# Swapping residues in an antibody against a bacterial peptidase domain

The starting design is an antibody Fv set against the Peptidase S24/S26A/S26B/S26C domain-containing protein of Paludibacterium denitrificans. Every structure and effect described here is a computer prediction, not a measurement.

Target: MERPSLRLIPRATLTIAERLWAKRHGYKKESLFSIVASGDSMEPTIPNGASLIVHRQQEIANGKVHVICRGNECYVKRLYKQMDGSVTIHSDNEKLYREINAKPDDPDTLHVVGLVVSVSFNI

Starting design: VH: QVQLVQSGAEVKKPGASVKVSCKASGYTLEYYSHSWVRQAPGQGIEWMGWILLFFRISNYAQKVQGRVTMTTDRSTSTAYMDLRSLRSDDTAVYYCAREGDDSDPDIGGRNSFDVWGQGTTVTVSS VL: DVVMTQSPLSLPVTLGQPASISCRSSQSLLRSDGYNALNWFQQRPGQSPRRLIYKASNRSSGVPDRFSGSGSGTDFTLKISRVEAEDVGFYYCMQDVQDPYTFGGGTKVEIK

In silico complex, binder last:
Amino acid sequence: MERPSLRLIPRATLTIAERLWAKRHGYKKESLFSIVASGDSMEPTIPNGASLIVHRQQEIANGKVHVICRGNECYVKRLYKQMDGSVTIHSDNEKLYREINAKPDDPDTLHVVGLVVSVSFNI
Amino acid sequence: QVQLVQSGAEVKKPGASVKVSCKASGYTLEYYSHSWVRQAPGQGIEWMGWILLFFRISNYAQKVQGRVTMTTDRSTSTAYMDLRSLRSDDTAVYYCAREGDDSDPDIGGRNSFDVWGQGTTVTVSS
Amino acid sequence: DVVMTQSPLSLPVTLGQPASISCRSSQSLLRSDGYNALNWFQQRPGQSPRRLIYKASNRSSGVPDRFSGSGSGTDFTLKISRVEAEDVGFYYCMQDVQDPYTFGGGTKVEIK
């Protein structure tokens, strides 16, 4: 039985630390946003409640963690590009979540919102 | 108080365009998906599309694809629907509505249209 | 596109009596997360729609408990346990399982 996918809680403002991180790595402030991950679909990589910095981009970085949306529902997942143009949507919590394959001609539009470039969380 | 207030009625000729506004209050507009729907006189309700500003994504119904643009203005907390190349069958009441907020942070999935604007009548006649 | 079929199209009712409206979808509305993506809206004469029910059976805030939703998969029902004069108007089901969102054709409830 599939568990609910990890949900995203938007946060409007980068912390001071996140802004300094972005400047140090050459990112423009307007190309980044921050979100809080809610759920366990990307454990152990992203724990529940982790703060994520996301770089806005439509290009898939193969094997990396992205923010995506199917319709207007948005998730954090690992993406793999396939040679036939399809995209494998992978949850790092493999025991509880199944992979999904998004095909280029699927009626459900896959929106790639951005690349997760930083994960931080309280211990 | 969560509220959506739309712009006033419009009368247009075929070939013109109309831009309907939907001002949001009581919440942060960019964090919610907003849809536009329309209801022709004596007819049912037809979905036109949604926009989610925070992630800069949108999707439009095929029937209006290419003629519609949905935007939001964060600074004025206002969503807009611009429909171009108007035809007589675009005569309808246009509503904005937002993605539902049932105040339960554990509830996932869609629960659309918990708040509606009052509607904007657009009449297209030659 | 998911086709939504409502019945009846017109529902004359007696004040104080129950009413029932059926909605059927051309494909299952049951999501992988276990929720049915089916909503019910009320549109009183001259007003914008308001949501009564979401996720098939959840009442929206401020909706009287005489309204209830039930069903799963492709068959859904809206019930009004005791119809009041203020319940006159149109009722619509809507699926949000996938884009495009689609509505049923509506049911006109009127006092006979």

With each chain numbered sequentially, VH Phe54, Phe55 and Ile57 cover a largely nonpolar target surface that includes Phe33, Val67 and Cys69. VH Ser33, VH Arg110 and VL Tyr101 hydrogen-bond to target Asn72. Each round alters the template, meaning the best design so far.

## Round 1: glycine in place of VL Arg31

Q: VL Arg31 forms a salt bridge with target Glu73. What happens with glycine?

A: Predicted binding is greatly reduced, so arginine stays. Glycine makes no lasting contact, and the lost charge pair probably contributes.

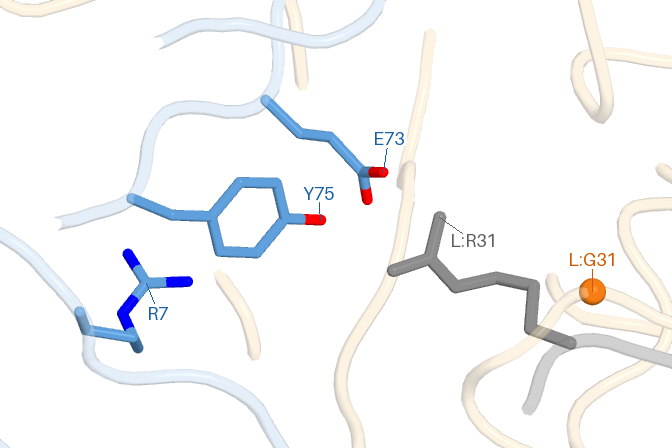
Glycine in place of VL Arg31 near target Arg7, Glu73 and Tyr75, with the old residue gray, the new orange and the target blue. Only one of the repeated predictions is pictured each time, with dashes for its possible hydrogen bonds; a bond that most other predictions lack is treated as absent in the text.

## Round 2: threonine in place of VH Arg110

Q: VH Arg110 hydrogen-bonds to target Asn72 and pairs with Glu73. How does threonine compare?

A: The swap is expected to hurt and is dropped. The antibody sits differently, with threonine against target Arg19 and Leu20, suggesting that arginine anchors the original placement.

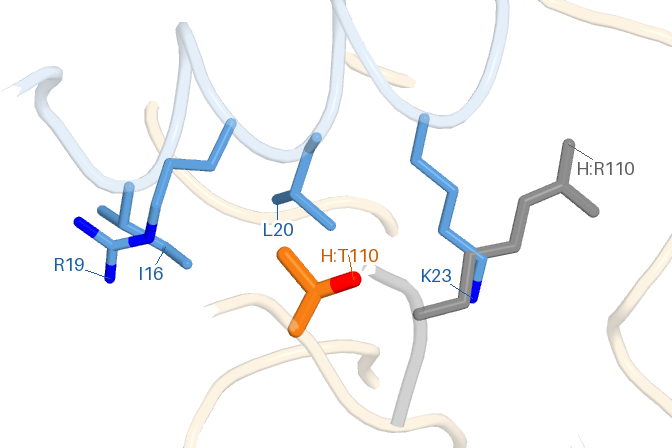
Threonine in place of VH Arg110 near target Ile16, Arg19, Leu20 and Lys23, with the old binder overlaid on the new pose.

## Round 3: lysine in place of VH Ser33, threonine in place of VL Asp33

Q: VH Ser33 hydrogen-bonds to target Asn72, while VL Asp33 has no regular partner. What do these swaps do?

A: Predicted affinity is lower, and neither is kept. Lysine still bonds to Asn72, but the antibody shifts and VH Tyr31 loses target Ala12. Either swap could be responsible.

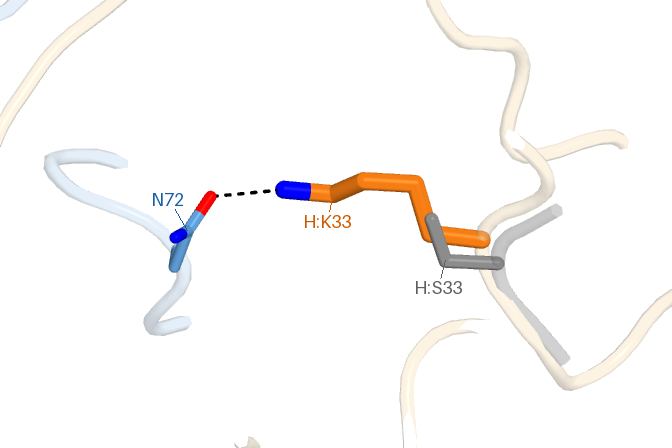
Lysine in place of VH Ser33, with target Asn72.

## Round 4: threonine in place of VH Leu52, asparagine in place of VH Arg110

Q: VH Leu52 grazes target Asn72 and Cys74, and VH Arg110 holds Asn72 and Glu73. What if both change?

A: The pair is predicted to destabilize the complex severely and is discarded. No reliable placement emerges. Losing arginine is a plausible cause, given round 2, though the leucine swap may contribute.

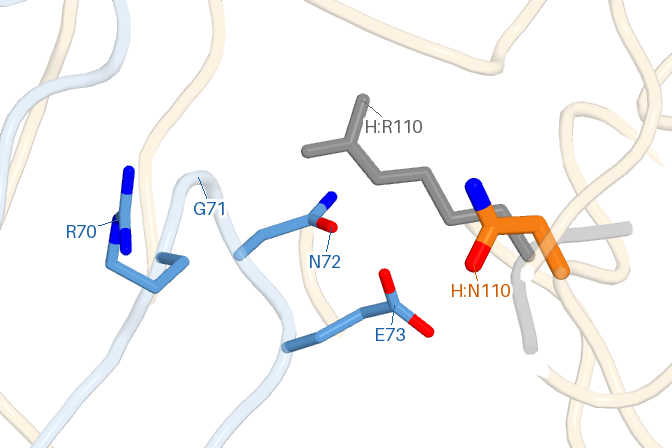
Asparagine in place of VH Arg110, overlaid on the earlier pose near target Arg70, Gly71, Asn72 and Glu73.

## Round 5: glutamate in place of VH Asp104

Q: VH Asp104 makes no consistent contact. Does a longer acid change anything?

A: Predicted binding is improved, and this becomes the template. Glutamate forms a salt bridge with target Arg7, probably thanks to its extra reach. VH Asp106 also meets Arg7, and VH Ile107 pairs backbones with target Leu8, although VH Tyr31 leaves target Ala12.

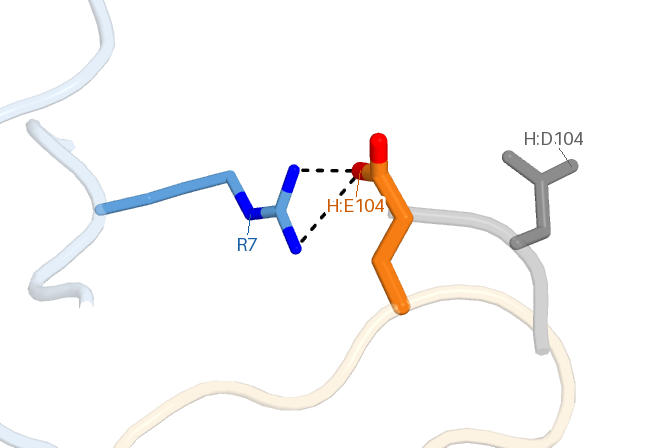
Glutamate in place of VH Asp104, with target Arg7.

## Round 6: serine in place of VL Asp99

Q: VL Asp99 bonds through its backbone to target Asp108, bringing two negative charges close. How does neutral serine fare?

A: It is predicted to impair binding, so aspartate remains. Serine adds a hydrogen bond to Asp108, but VH Arg110 loses a salt bridge to that residue and VH Gly109 loses a backbone bond to target Asn72. Those losses may outweigh the gain.

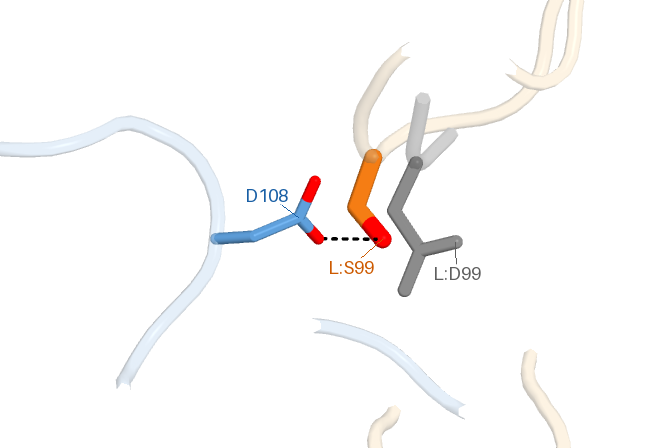
Serine in place of VL Asp99, with target Asp108.

## Round 7: valine in place of VH Phe54, glutamate in place of VL Asp33

Q: VH Phe54 rests on target Phe33 and Ile35, while VL Asp33 brushes target Met1 and Glu2. What follows from swapping both?

A: Predicted affinity is far lower, and the template stands. The antibody cannot be placed with confidence. Valine may be too small to cover the nonpolar patch, but its effect is not isolated.

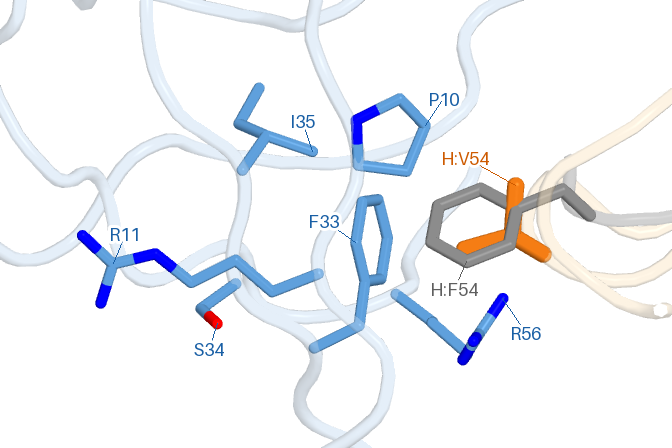
Valine in place of VH Phe54, with target Pro10, Phe33, Ile35 and Arg56.

## Round 8: lysine in place of VL Arg31, asparagine in place of VL Asp33

Q: VL Arg31 pairs with target Glu73, and VL Asp33 skims target Met1 and Glu2. How do similar residues compare?

A: Together they are expected to hurt and are dropped. Lysine hardly reaches Glu73, asparagine stays peripheral, and VH Ile107 loses target Leu8. Positive charge alone may not replace arginine's broad tip, though asparagine could also matter.

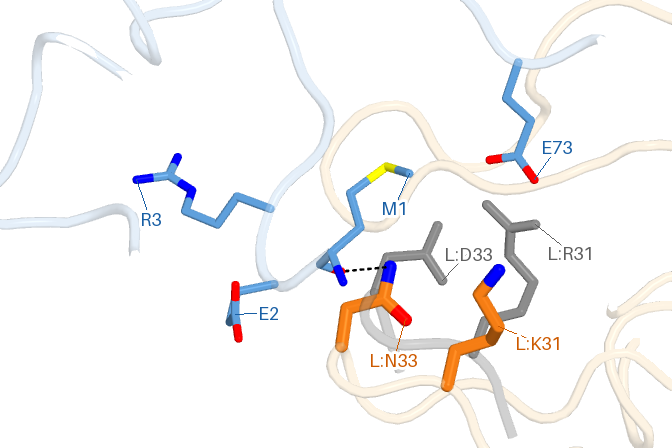
Lysine in place of VL Arg31 and asparagine in place of VL Asp33, with target Met1, Glu2, Arg3 and Glu73.

## Round 9: phenylalanine in place of VH Ser33

Q: VH Ser33 touches and hydrogen-bonds to target Asn72. What does an aromatic ring do here?

A: It is predicted to stabilize the complex and joins the template. The ring lies against target Cys74, VH Trp50 moves onto target His111, and VH Tyr31 regains its bond to target Ala12. Added nonpolar contact likely repays serine's lost hydrogen bond.

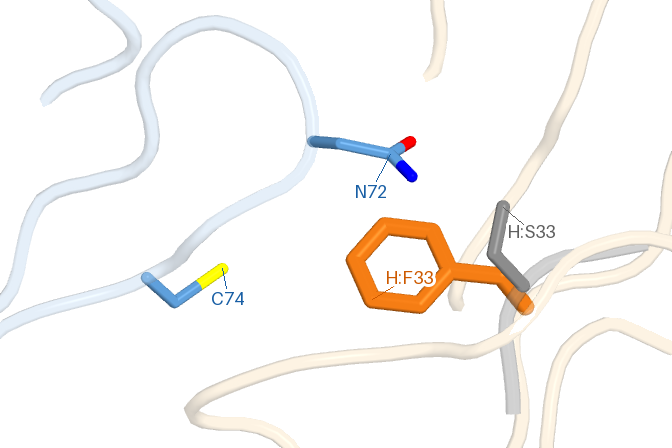
Phenylalanine in place of VH Ser33, with target Asn72 and Cys74.

## Round 10: methionine in place of VH Glu99, glutamate in place of VL Asp99

Q: VH Glu99 only grazes target Asn72, as VL Asp99 now does target Asp108. What comes of changing both?

A: Predicted affinity is higher, and both carry forward. Methionine presses against Asn72, glutamate's backbone bonds to Asp108 despite their like charges, and VL Gln98 meets target Pro107. A closer fit may explain the gain, which cannot be assigned to either swap alone.

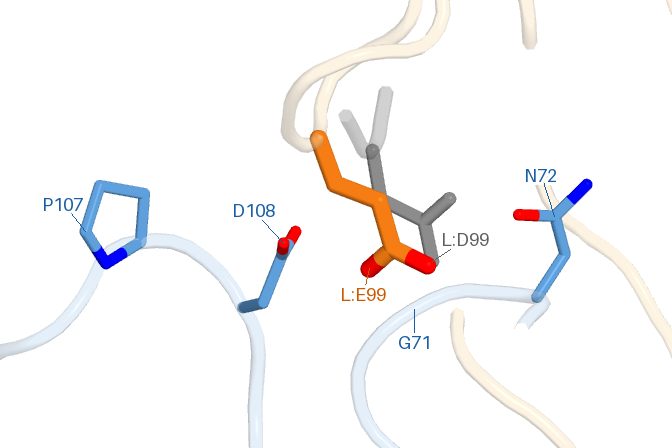
Glutamate in place of VL Asp99, with target Gly71, Asn72, Pro107 and Asp108.

## Round 11: tyrosine in place of VH Phe55

Q: VH Phe55 nestles among target Phe33, Val67, Cys69, Cys74 and Val113. Does adding a hydroxyl matter?

A: Predicted binding is reduced, so phenylalanine stays. Tyrosine touches the same residues, leaving the contacts no guide to the cause. Burying a polar group in these oily surroundings may be costly.

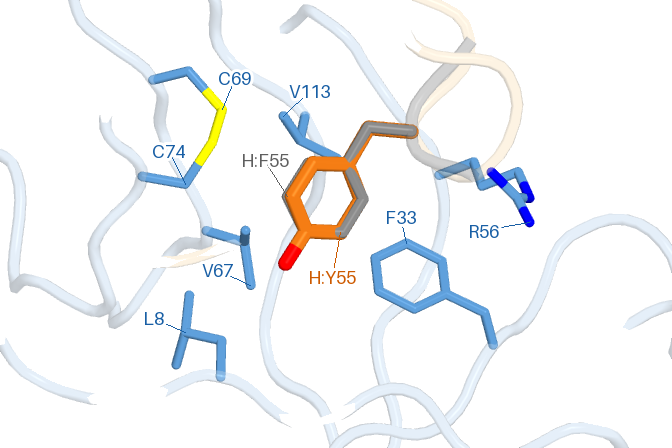
Tyrosine in place of VH Phe55, with target Phe33, Val67, Cys69, Cys74 and Val113.

## Round 12: tyrosine in place of VH Phe54, leucine in place of VH Ile107

Q: VH Phe54 covers target Pro10, Phe33 and Ile35, while VH Ile107 touches target Pro10 and Cys74 and pairs backbones with Leu8. What do these swaps bring?

A: Predicted binding is essentially unchanged, and neither is adopted. Tyrosine gives up Ile35 but bonds to the backbone of target Arg11 and Ser34. Leucine keeps the Leu8 pairing and adds one with Cys74. Gains and losses may cancel.

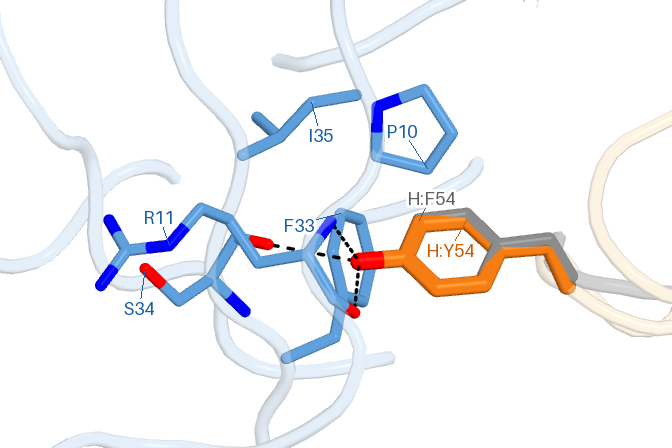
Tyrosine in place of VH Phe54, with target Pro10, Arg11, Phe33, Ser34 and Ile35.

## Round 13: threonine in place of VH Gly109

Q: VH Gly109 lightly touches target Asn72. What does adding a side chain do?

A: It is expected to make little difference, so glycine remains. Threonine only brushes target Asn72 and Glu73, apparently too lightly to matter.

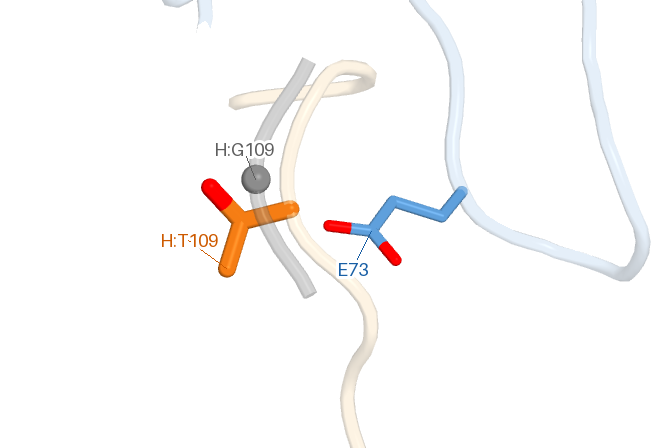
Threonine in place of VH Gly109, with target Glu73.

## Round 14: aspartate in place of VH Asn111

Q: VH Asn111 bonds through its backbone to target Asn72. How does an acid compare?

A: Predicted affinity is about the same, and the template is retained. The bond persists, presumably because it does not depend on the side chain.

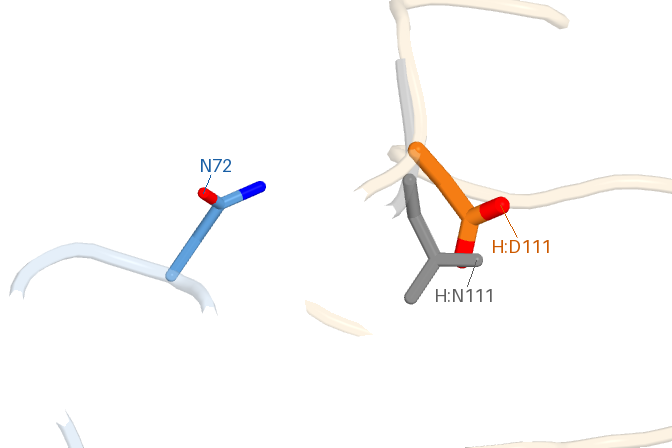
Aspartate in place of VH Asn111, with target Asn72.

## The resulting design

The best design carries VH Phe33, Met99 and Glu104 with VL Glu99. Its interface is confidently modelled, and predicted binding is greatly improved over the start.

Its sequence: VH: QVQLVQSGAEVKKPGASVKVSCKASGYTLEYYFHSWVRQAPGQGIEWMGWILLFFRISNYAQKVQGRVTMTTDRSTSTAYMDLRSLRSDDTAVYYCARMGDDSEPDIGGRNSFDVWGQGTTVTVSS VL: DVVMTQSPLSLPVTLGQPASISCRSSQSLLRSDGYNALNWFQQRPGQSPRRLIYKASNRSSGVPDRFSGSGSGTDFTLKISRVEAEDVGFYYCMQDVQEPYTFGGGTKVEIK

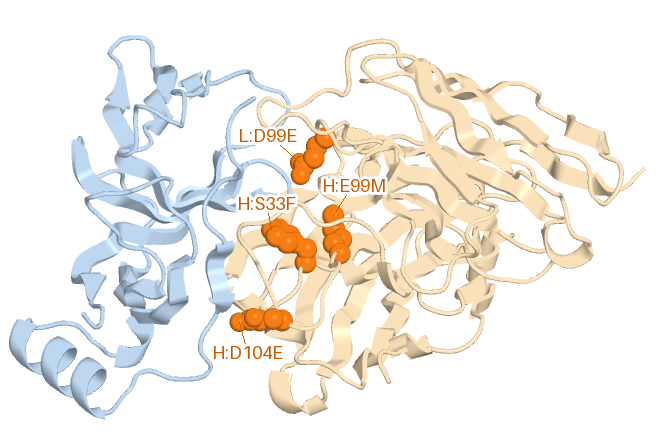
The whole complex, with the target pale blue, the binder pale orange and the changed side chains as orange spheres.

The predictions favor aromatic rings over the target's nonpolar surface: phenylalanine at VH 33 and 55, and phenylalanine or possibly tyrosine at VH 54. Around them, they favor arginines at VL 31 and VH 110 for target Glu73, hydrogen-bond partners for target Asn72, and glutamate at VH 104 to reach target Arg7. VH Met99 and VL Glu99 are favored as a pair. The predictions argue against replacing either arginine, adding a hydroxyl at VH 55 and, less certainly, shrinking VH 54.